# Shaping a minibinder against CadC

The target is CadC from Actinomycetota, a transcriptional regulator of cadmium resistance. The sequence used here may be just one domain of the protein.

Target sequence: MTDESCELLCLDLPEAERVRSLVPSAEVAGVSAARLRALADPTRLRVAMALSAAGGELCVCDLAWVVGASSGLVSHHLRLLRSSGLAASRREGKMVMYTLTEPGEALLRSVTDSTVGSQATS

The binder is a miniprotein of 63 residues.

Starting design: SEVEVSIEDLEELLEFPPGEFEADIEETIAALRSPEGASPEVQRRYYELLDRYYADAKASRLQ

Here is the predicted structure of the unmutated complex.
Amino acid sequence: MTDESCELLCLDLPEAERVRSLVPSAEVAGVSAARLRALADPTRLRVAMALSAAGGELCVCDLAWVVGASSGLVSHHLRLLRSSGLAASRREGKMVMYTLTEPGEALLRSVTDSTVGSQATS
Amino acid sequence: SEVEVSIEDLEELLEFPPGEFEADIEETIAALRSPEGASPEVQRRYYELLDRYYADAKASRLQ
């Protein structure tokens, strides 16, 4: 078998037990992991970034223009963001307006802080 | 690449106001659920439907 069964800790036992008690359950961690996966697509990330930059509501047509993608592709990614709790929608006549939720803003900030930058265009 | 055809995306449009597109959306869902699935012809109709739907929504905004 593997040597991965660690019987000896680098921490003393009281500290190790304290740390173990503070780690969330696998179920709780799974919720956070699912939200992280929701941004693990470059197009979907760009859609989320556009919502964040607008600071308000955008419709599918606005987002399609901004991102340089078809309305169908943008709508697809908006559905996925909404189902993950990272975006919200509101009806306005025939249009649906989208915003980031507070969890969406927080998560986007953590993964795009200075590492992605603005996307170059030719 | 482009998004693959998605029954879930079409079902969401029925919850948005489908307007005049309700029958086309339901027929396209039925075609995608058939054993033949997303043939090239059904895929072309899918993308054409989405283009028309969002063009109509954009036109209504400009009023």
């Amino acid at each position: 078998m593997t040597d991965e069964s660690c019987e000896l800790l680098c921490l003393d036992l009281p500290e190790a037990e304290r740390v173990r008690s503070l780690v969330p359950s696998a179920e709780v961690a799974g919720v956070s992991a699912a939200r992280l996966r929701a941004l693990a697509d470059p197009t979907r990330l760009r859609v989320a970034m556009a919502l964040s930059a607008a600071g308000g509501e955008l419709c599918v047509c606005d987002l399609a223009w901004v991102v340089g993608a078809s309305s169908g592709l943008v709508s697809h990614h908006l559905r996925l963001l909404r189902s993950s709790g990272l975006a919200a929608s509101r009806r306005e006549g025939k249009m649906v307006m989208y915003t980031l939720t507070e969890p969406g803003e927080a998560l986007l900030r953590s993964v795009t802080d200075s590492t992605v930058g603005s996307q170059a265009t030719s | 690449s482009e998004v693959e055809v998605s029954i879930e995306d079409l079902e969401e449009l029925l919850e948005f106001p489908p307007g005049e597109f309700e029958a086309d959306i339901e027929e396209t869902i039925a075609a995608l659920r058939s054993p033949e699935g997303a043939s090239p012809e059904v895929q072309r109709r899918y993308y054409e439907l989405l283009d028309r739907y969002y063009a109509d929504a954009k036109a209504s905004r400009l009023q």

The site centres on a target helix bearing Ser71, Ser75, His76, Arg79 and Arg82. Beside it lie helical residues Val60, Cys61 and Asp62, and a region of strand and loop with Arg91, Lys94, Met95 and Val96. The binder meets this surface with its first and third helices.

All structures and changes in binding described here are computed predictions, with no measurement to confirm them. Each step edits the best design so far and is compared with it. Edited residues always belong to the binder, and the residues they contact belong to the target.

## The first helix and the end of the third

Step 1 changes glutamate 15 to methionine and phenylalanine 16 to methionine. Glu15 has no lasting contact, while Phe16 rests against Val96. The modelled interface deteriorates, and the pair is dropped. The variant cannot be placed reliably on the target, so its contacts are unknown, and neither edit can be singled out.

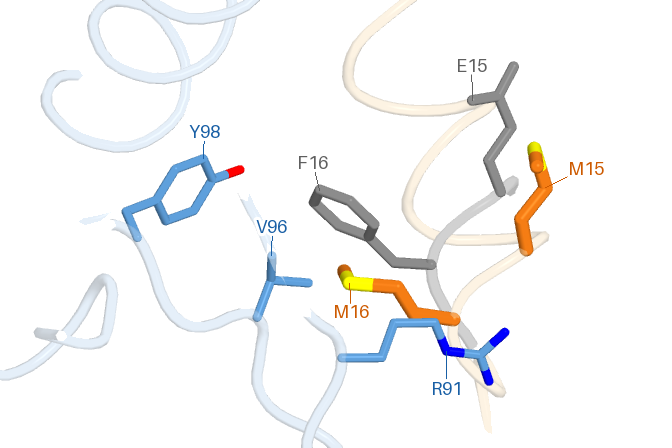
Glutamate 15 to methionine and phenylalanine 16 to methionine near target Arg91, Val96 and Tyr98, with old side chains in gray, new ones in orange and target residues in blue. In every panel, a dashed line is a polar contact in that particular model; the discussion ignores those that don't recur across predictions.

Step 2 turns aspartate 9 to histidine. Asp9 lies against His76 and Arg79, with a hydrogen bond to the first and a salt bridge to the second. The result is a much poorer predicted binder, with no dependable placement. Histidine lacks the negative charge that pairs with arginine, and the starting design may rely on that pairing.

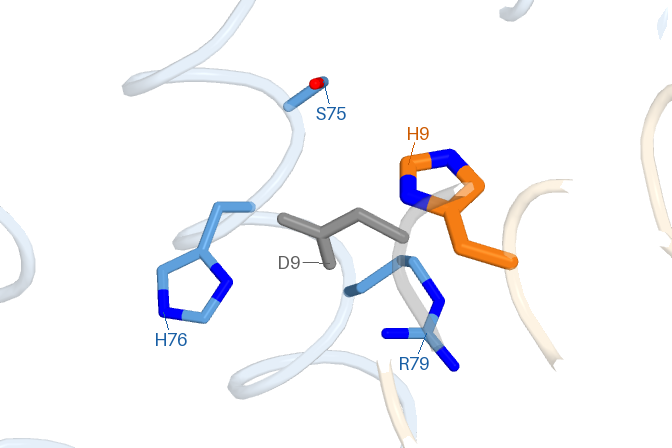
Aspartate 9 to histidine, with target Ser75, His76 and Arg79.

In step 3, the edit is lysine 58 to tyrosine, at a position touching Cys61. The modelled interface is essentially unchanged, so the starting design stays. Tyr58 also touches Cys61, apparently exchanging one contact for a comparable one.

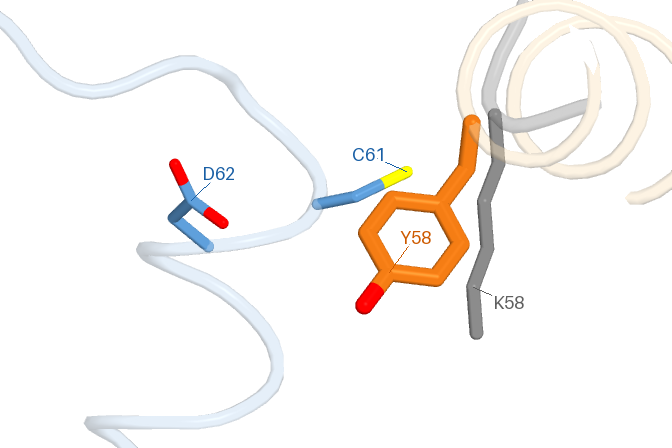
Lysine 58 to tyrosine beside target Cys61 and Asp62.

Step 4 combines phenylalanine 16 to tryptophan with serine 60 to phenylalanine. The old residues contact Val96 and Lys94, respectively. This variant is a poorer predicted binder, and its position on the target is uncertain. Both edits add bulk, which might crowd the strand and loop, but their effects cannot be separated.

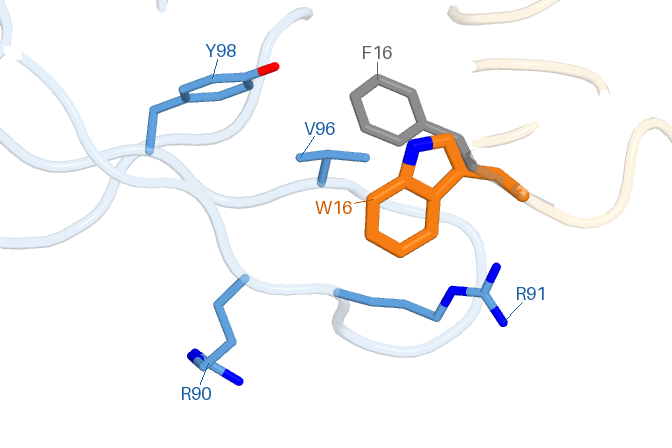
Phenylalanine 16 to tryptophan near target Arg91, Val96 and Tyr98.

## Along the target's central helix

Step 5 makes two edits, glutamate 12 to aspartate and tyrosine 54 to glutamine. Glu12 leans on Arg79 and forms a salt bridge with Arg82. Tyr54 covers Val60, Ser71 and Ser75, and hydrogen-bonds to Ser75. The modelled interface deteriorates sharply, leaving no trustworthy arrangement to inspect. Aspartate keeps the charge while glutamine gives up a broad ring, so position 54 is the likelier cause, though this step alone cannot show it.

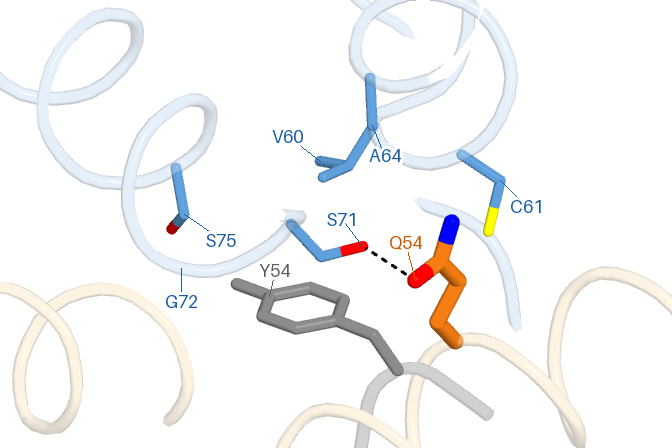
Tyrosine 54 to glutamine among target Val60, Ser71, Gly72 and Ser75.

Step 6 takes aspartate 9 to glutamine, replacing the partner of His76 and Arg79. The outcome is a far poorer predicted binder that finds no clear position. Glutamine can hydrogen-bond but is neutral, again suggesting that the charge matters in this design.

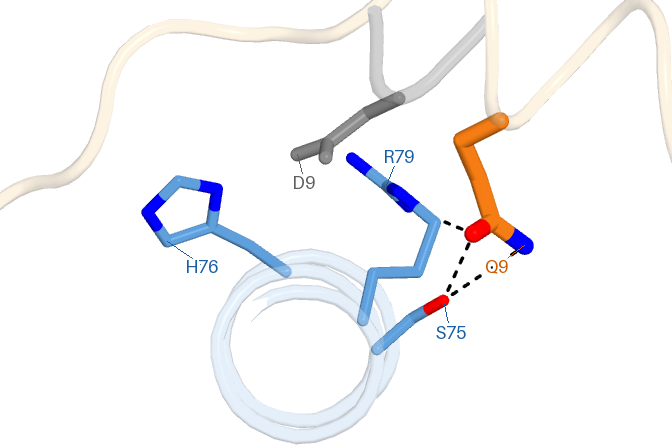
Aspartate 9 to glutamine, with target Ser75, His76 and Arg79.

Step 7 changes only tyrosine 54 to arginine, removing the ring from Val60, Ser71 and Ser75. Here the modelled interface deteriorates greatly, and the docking is unreliable. A flexible, charged side chain is probably a poor cover for this uncharged patch.

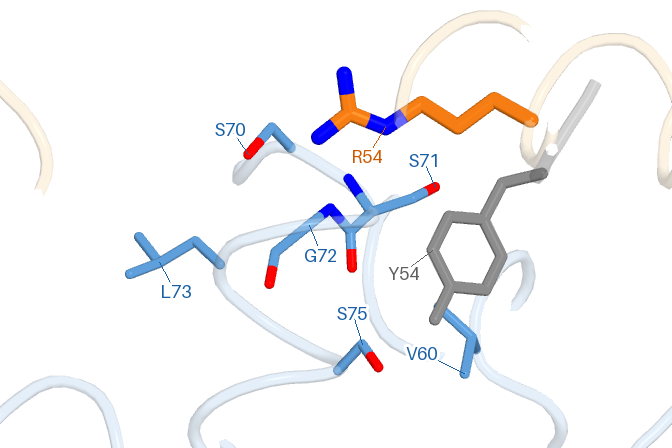
Tyrosine 54 to arginine, overlaid on the earlier design's pose, near target Val60, Ser71 and Ser75.

With step 8 comes aspartate 9 to glutamate, again at the contact with His76 and Arg79. It gives a poorer predicted binder, though the loss is smaller than with histidine or glutamine. No firm placement emerges. Keeping the charge may soften the loss, while the extra methylene may put the carboxylate out of position.

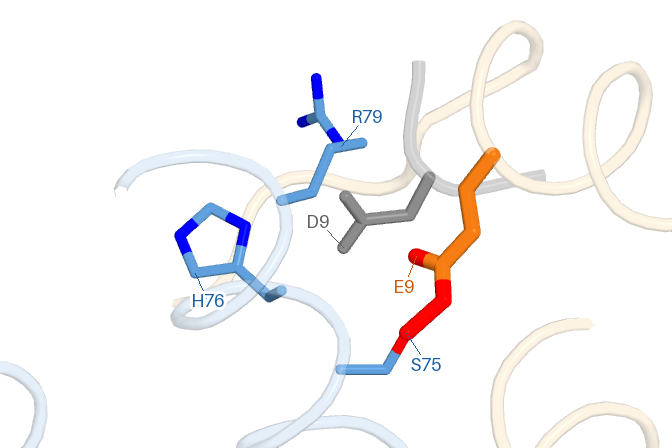
Aspartate 9 to glutamate, with target Ser75, His76 and Arg79.

## Around the target's strands and loop

Step 9 converts alanine 57 to proline. Ala57 only grazes Lys94 and Met95. The modelled interface deteriorates badly, with no credible binding geometry. Proline lacks a backbone amide hydrogen and tends to break helices, so it may distort the stretch that presents the binder's Tyr54.

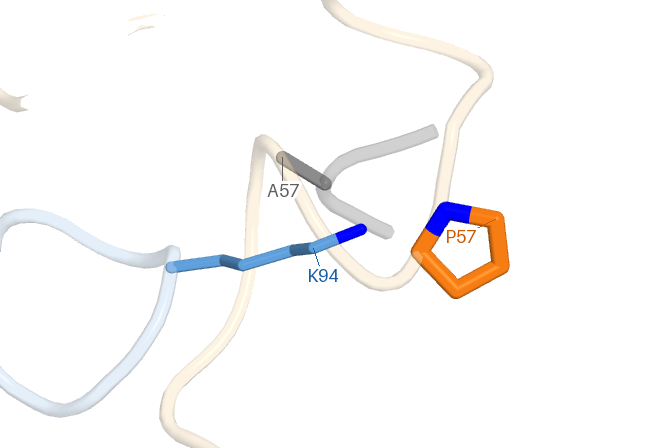
Alanine 57 to proline, overlaid on the earlier design's pose, beside target Lys94.

Step 10 is arginine 61 to leucine. The binder's Arg61 forms a salt bridge with Asp62 and lies against Met95. The variant is about as good a predicted binder as before and is not kept. Leu61 contacts Glu92 and Met95, and this packing may offset the missing salt bridge.

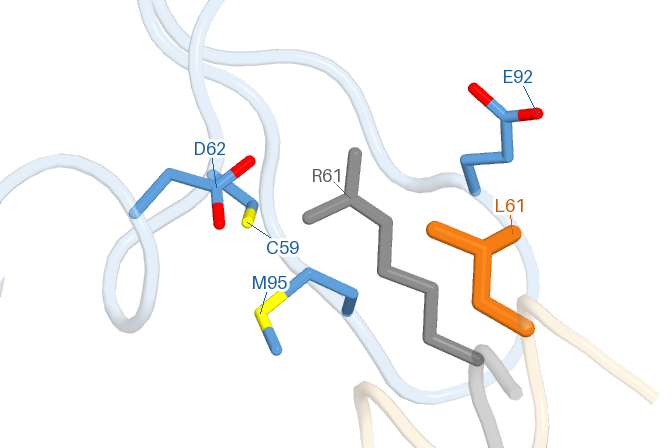
Arginine 61 to leucine near target Cys59, Asp62, Glu92 and Met95.

Step 11 brings together phenylalanine 16 to methionine, tyrosine 47 to leucine and lysine 58 to tyrosine. Phe16 touches Val96, Lys58 touches Cys61, and Tyr47 has no consistent partner. The modelled interface deteriorates, and the binder's position becomes doubtful. Tyr58 was neutral alone, which casts some suspicion on the other two edits, but no contacts are available to decide.

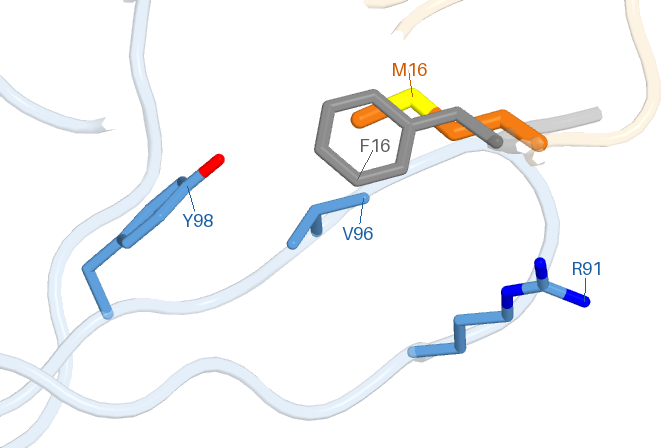
Phenylalanine 16 to methionine, overlaid on the earlier design's pose, near target Arg91, Val96 and Tyr98.

## Between the central helix and the strands

Step 12 pairs glutamate 12 to aspartate with tyrosine 54 to tryptophan. Glu12 engages Arg79 and Arg82, while Tyr54 engages Val60, Ser71 and Ser75. The modelled interface improves, and this becomes the best design so far.

Asp12 keeps both arginine contacts, including the salt bridge to Arg82. Trp54 covers the same residues as tyrosine, here without the hydrogen bond. Elsewhere, the binder's Asp56 and Ser60 lose hold of the target's Lys94. The larger ring may fill the patch better, although neither edit is tested alone. Since Asp12 also appeared in step 5, the contrast between the two steps points to tryptophan suiting position 54 far better than glutamine.

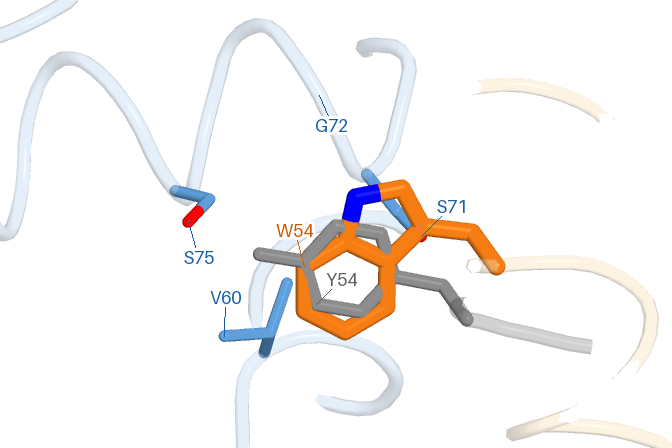
Tyrosine 54 to tryptophan against target Val60, Ser71, Gly72 and Ser75.

Step 13 changes phenylalanine 16 to methionine, proline 17 to aspartate and lysine 58 to tyrosine. In the design carrying Asp12 and Trp54, Phe16 touches Arg82 and Val96, Pro17 rests on Arg91, and Lys58 has no stable contact. The combination is a better predicted binder, and all three edits are carried forward.

Met16 retains Val96, Asp17 forms a salt bridge with Arg91, and Tyr58 settles against Cys59, Cys61 and Met95. The binder's Trp54 now also reaches Met95 and Val96, and its Leu50 meets Gly72. Charge pairing and wider nonpolar contact plausibly both help, but the credit belongs to the set.

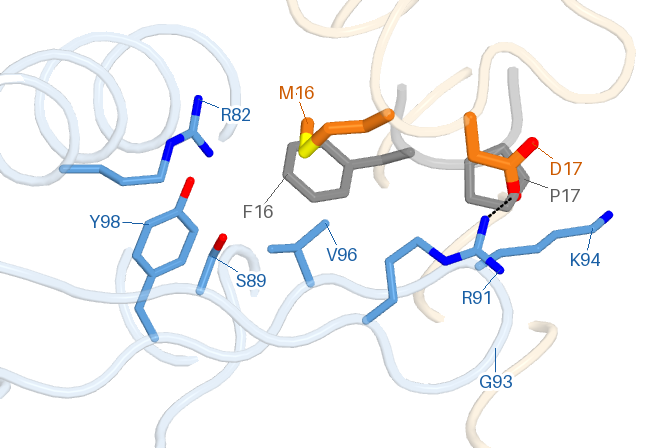
Phenylalanine 16 to methionine and proline 17 to aspartate near target Arg82, Arg91, Lys94 and Val96.

Step 14 applies aspartate 9 to histidine to this design, in which Asp9 still hydrogen-bonds to His76 and forms a salt bridge with Arg79. The modelled interface improves, and His9 is kept.

The histidine lies against Ser75 and Arg79. The binder's Asp12 takes over the salt bridge to Arg79, and its Val5 gains contact with His76 and Leu80. Meanwhile, its Asp17 loses the bridge to Arg91 and its Ala57 leaves Met95. The same edit was very damaging in step 2, so its value depends on the surrounding design. A likely explanation is that Asp12 can now supply the charge, freeing position 9 for packing.

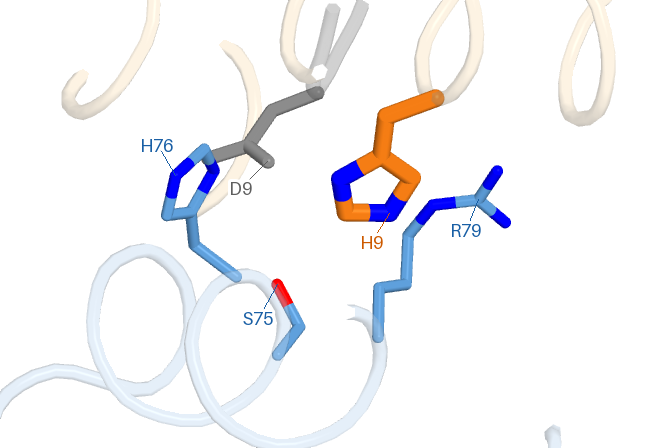
Aspartate 9 to histidine, with target Ser75, His76 and Arg79.

## Beside His76, Gly72 and Lys94

Step 15 joins glutamate 2 to phenylalanine with tyrosine 46 to asparagine. Both old residues hydrogen-bond to His76, and Tyr46 also packs against it. The variant is a much poorer predicted binder with no settled placement. Phenylalanine cannot make the side-chain hydrogen bond and asparagine may be too short, so His76 could lose both partners together.

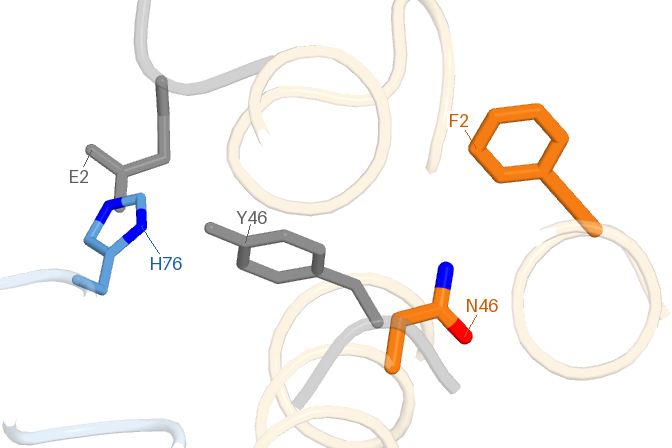
Glutamate 2 to phenylalanine and tyrosine 46 to asparagine, overlaid on the earlier design's pose, around target His76.

Step 16 edits tyrosine 46 to glutamine, leucine 50 to valine and tyrosine 58 to isoleucine. These residues contact His76, Gly72 and Cys61, respectively. The modelled interface deteriorates steeply, and the predicted complex is too uncertain to read. All three side chains shrink, which may leave gaps along the third helix.

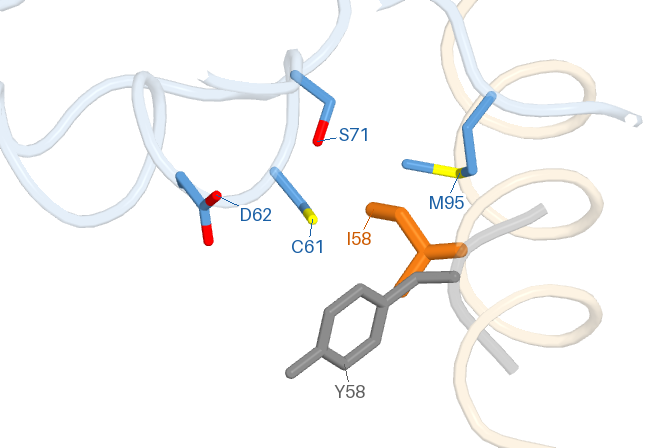
Tyrosine 58 to isoleucine near target Cys61, Asp62, Ser71 and Met95.

Step 17 introduces valine 5 to threonine, leucine 50 to arginine and alanine 57 to serine. Val5 touches His76 and Leu80, Leu50 touches Gly72, and Ala57 touches Lys94. A far poorer predicted binder results, without a convincing fit. Each edit puts a polar group at a packing contact, where shedding water may be costly, but the individual effects are unknown.

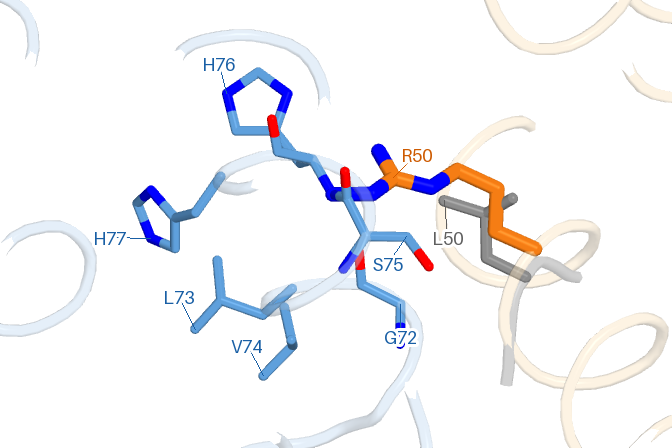
Leucine 50 to arginine near target Gly72, Leu73, Ser75 and His76.

Step 18 changes glutamate 2 to arginine and aspartate 17 to tyrosine. Glu2 hydrogen-bonds to His76, and Asp17 now rests against Lys94. The modelled interface deteriorates. Arg2 only brushes His76, while Tyr17 keeps the Lys94 contact and the binder's Ser60 regains one. The lost hydrogen bond may be responsible, as may the removal of two acids facing a site rich in basic residues.

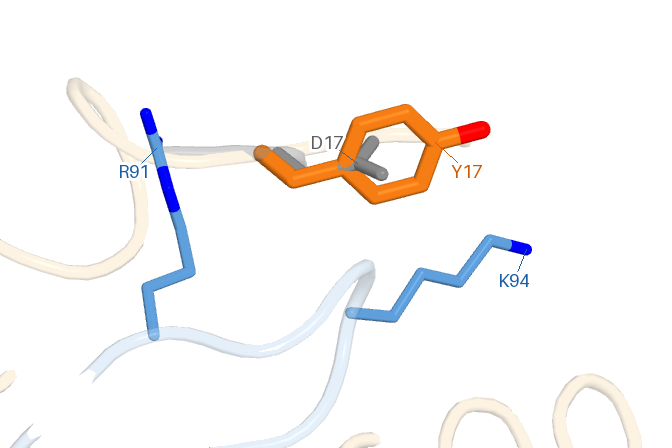
Aspartate 17 to tyrosine beside target Arg91 and Lys94.

Step 19 combines alanine 57 to phenylalanine with tyrosine 58 to tryptophan, at the contacts with Lys94 and Cys61. This is a much poorer predicted binder, and where it would sit is unclear. Enlarging two adjacent side chains may overfill the space, though either edit could be the cause.

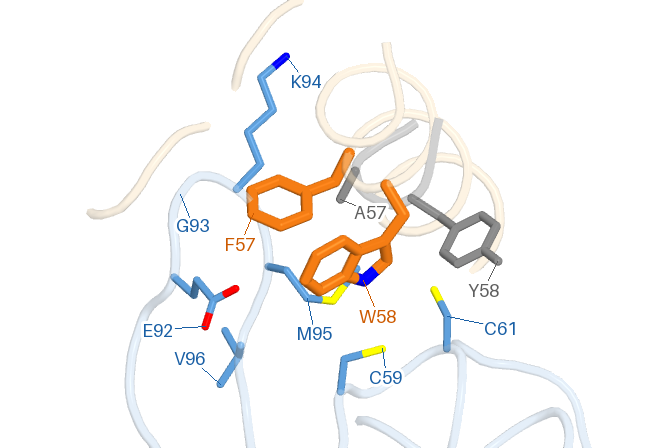
Alanine 57 to phenylalanine and tyrosine 58 to tryptophan, overlaid on the earlier design's pose, near target Cys61, Lys94 and Met95.

## The assembled interface

The best design overall comes from step 14 and carries His9, Asp12, Met16, Asp17, Trp54 and Tyr58. It is a far better predicted binder than the starting design, and its interface is modelled with confidence.

Final design: SEVEVSIEHLEDLLEMDPGEFEADIEETIAALRSPEGASPEVQRRYYELLDRYWADAYASRLQ

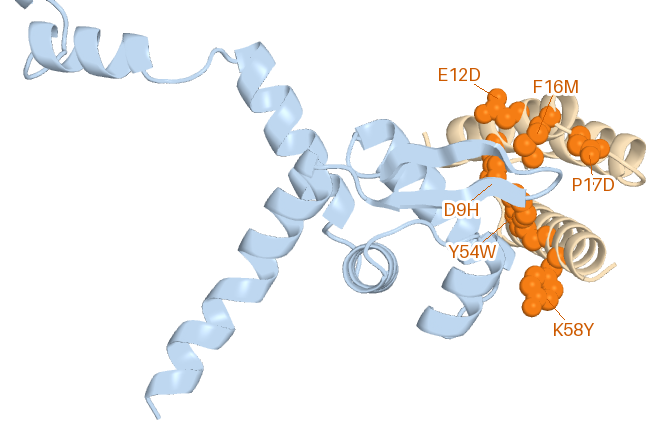
The whole final complex, with the target in pale blue, the binder in pale orange and side chains that differ from the start as orange spheres.

## What CadC asks of a binder

The predictions favor a large aromatic residue at binder position 54. In the final model, Trp54 spans the target's Val60, Ser71, Ser75, Met95 and Val96, and hydrogen-bonds to Ser75. They also favor an acid facing the target's Arg79 and Arg82. Asp12 pairs with both, and in that setting histidine is preferred at position 9, whereas the starting design does best with aspartate there.

Around the target's His76, the favored design keeps hydrogen bonds from Glu2 and Tyr46 and packing from Val5 and Tyr47. Its Leu50 covers Gly72, and its Asp51 hydrogen-bonds to Ser70 and the Gly72 backbone. Toward the strands and Cys61, the binder's Met16, Asp17 and Tyr58 are favored as a group, with a small alanine retained at 57.

The predictions disfavor arginine or glutamine at position 54 and proline within the third helix. They also disfavor combined edits that strip His76 of its partners, shrink the third helix's contact residues, make packing positions polar, or add bulk at both 57 and 58. These preferences depend on context, so an edit rejected in one design can be worth retesting once its neighbours have changed.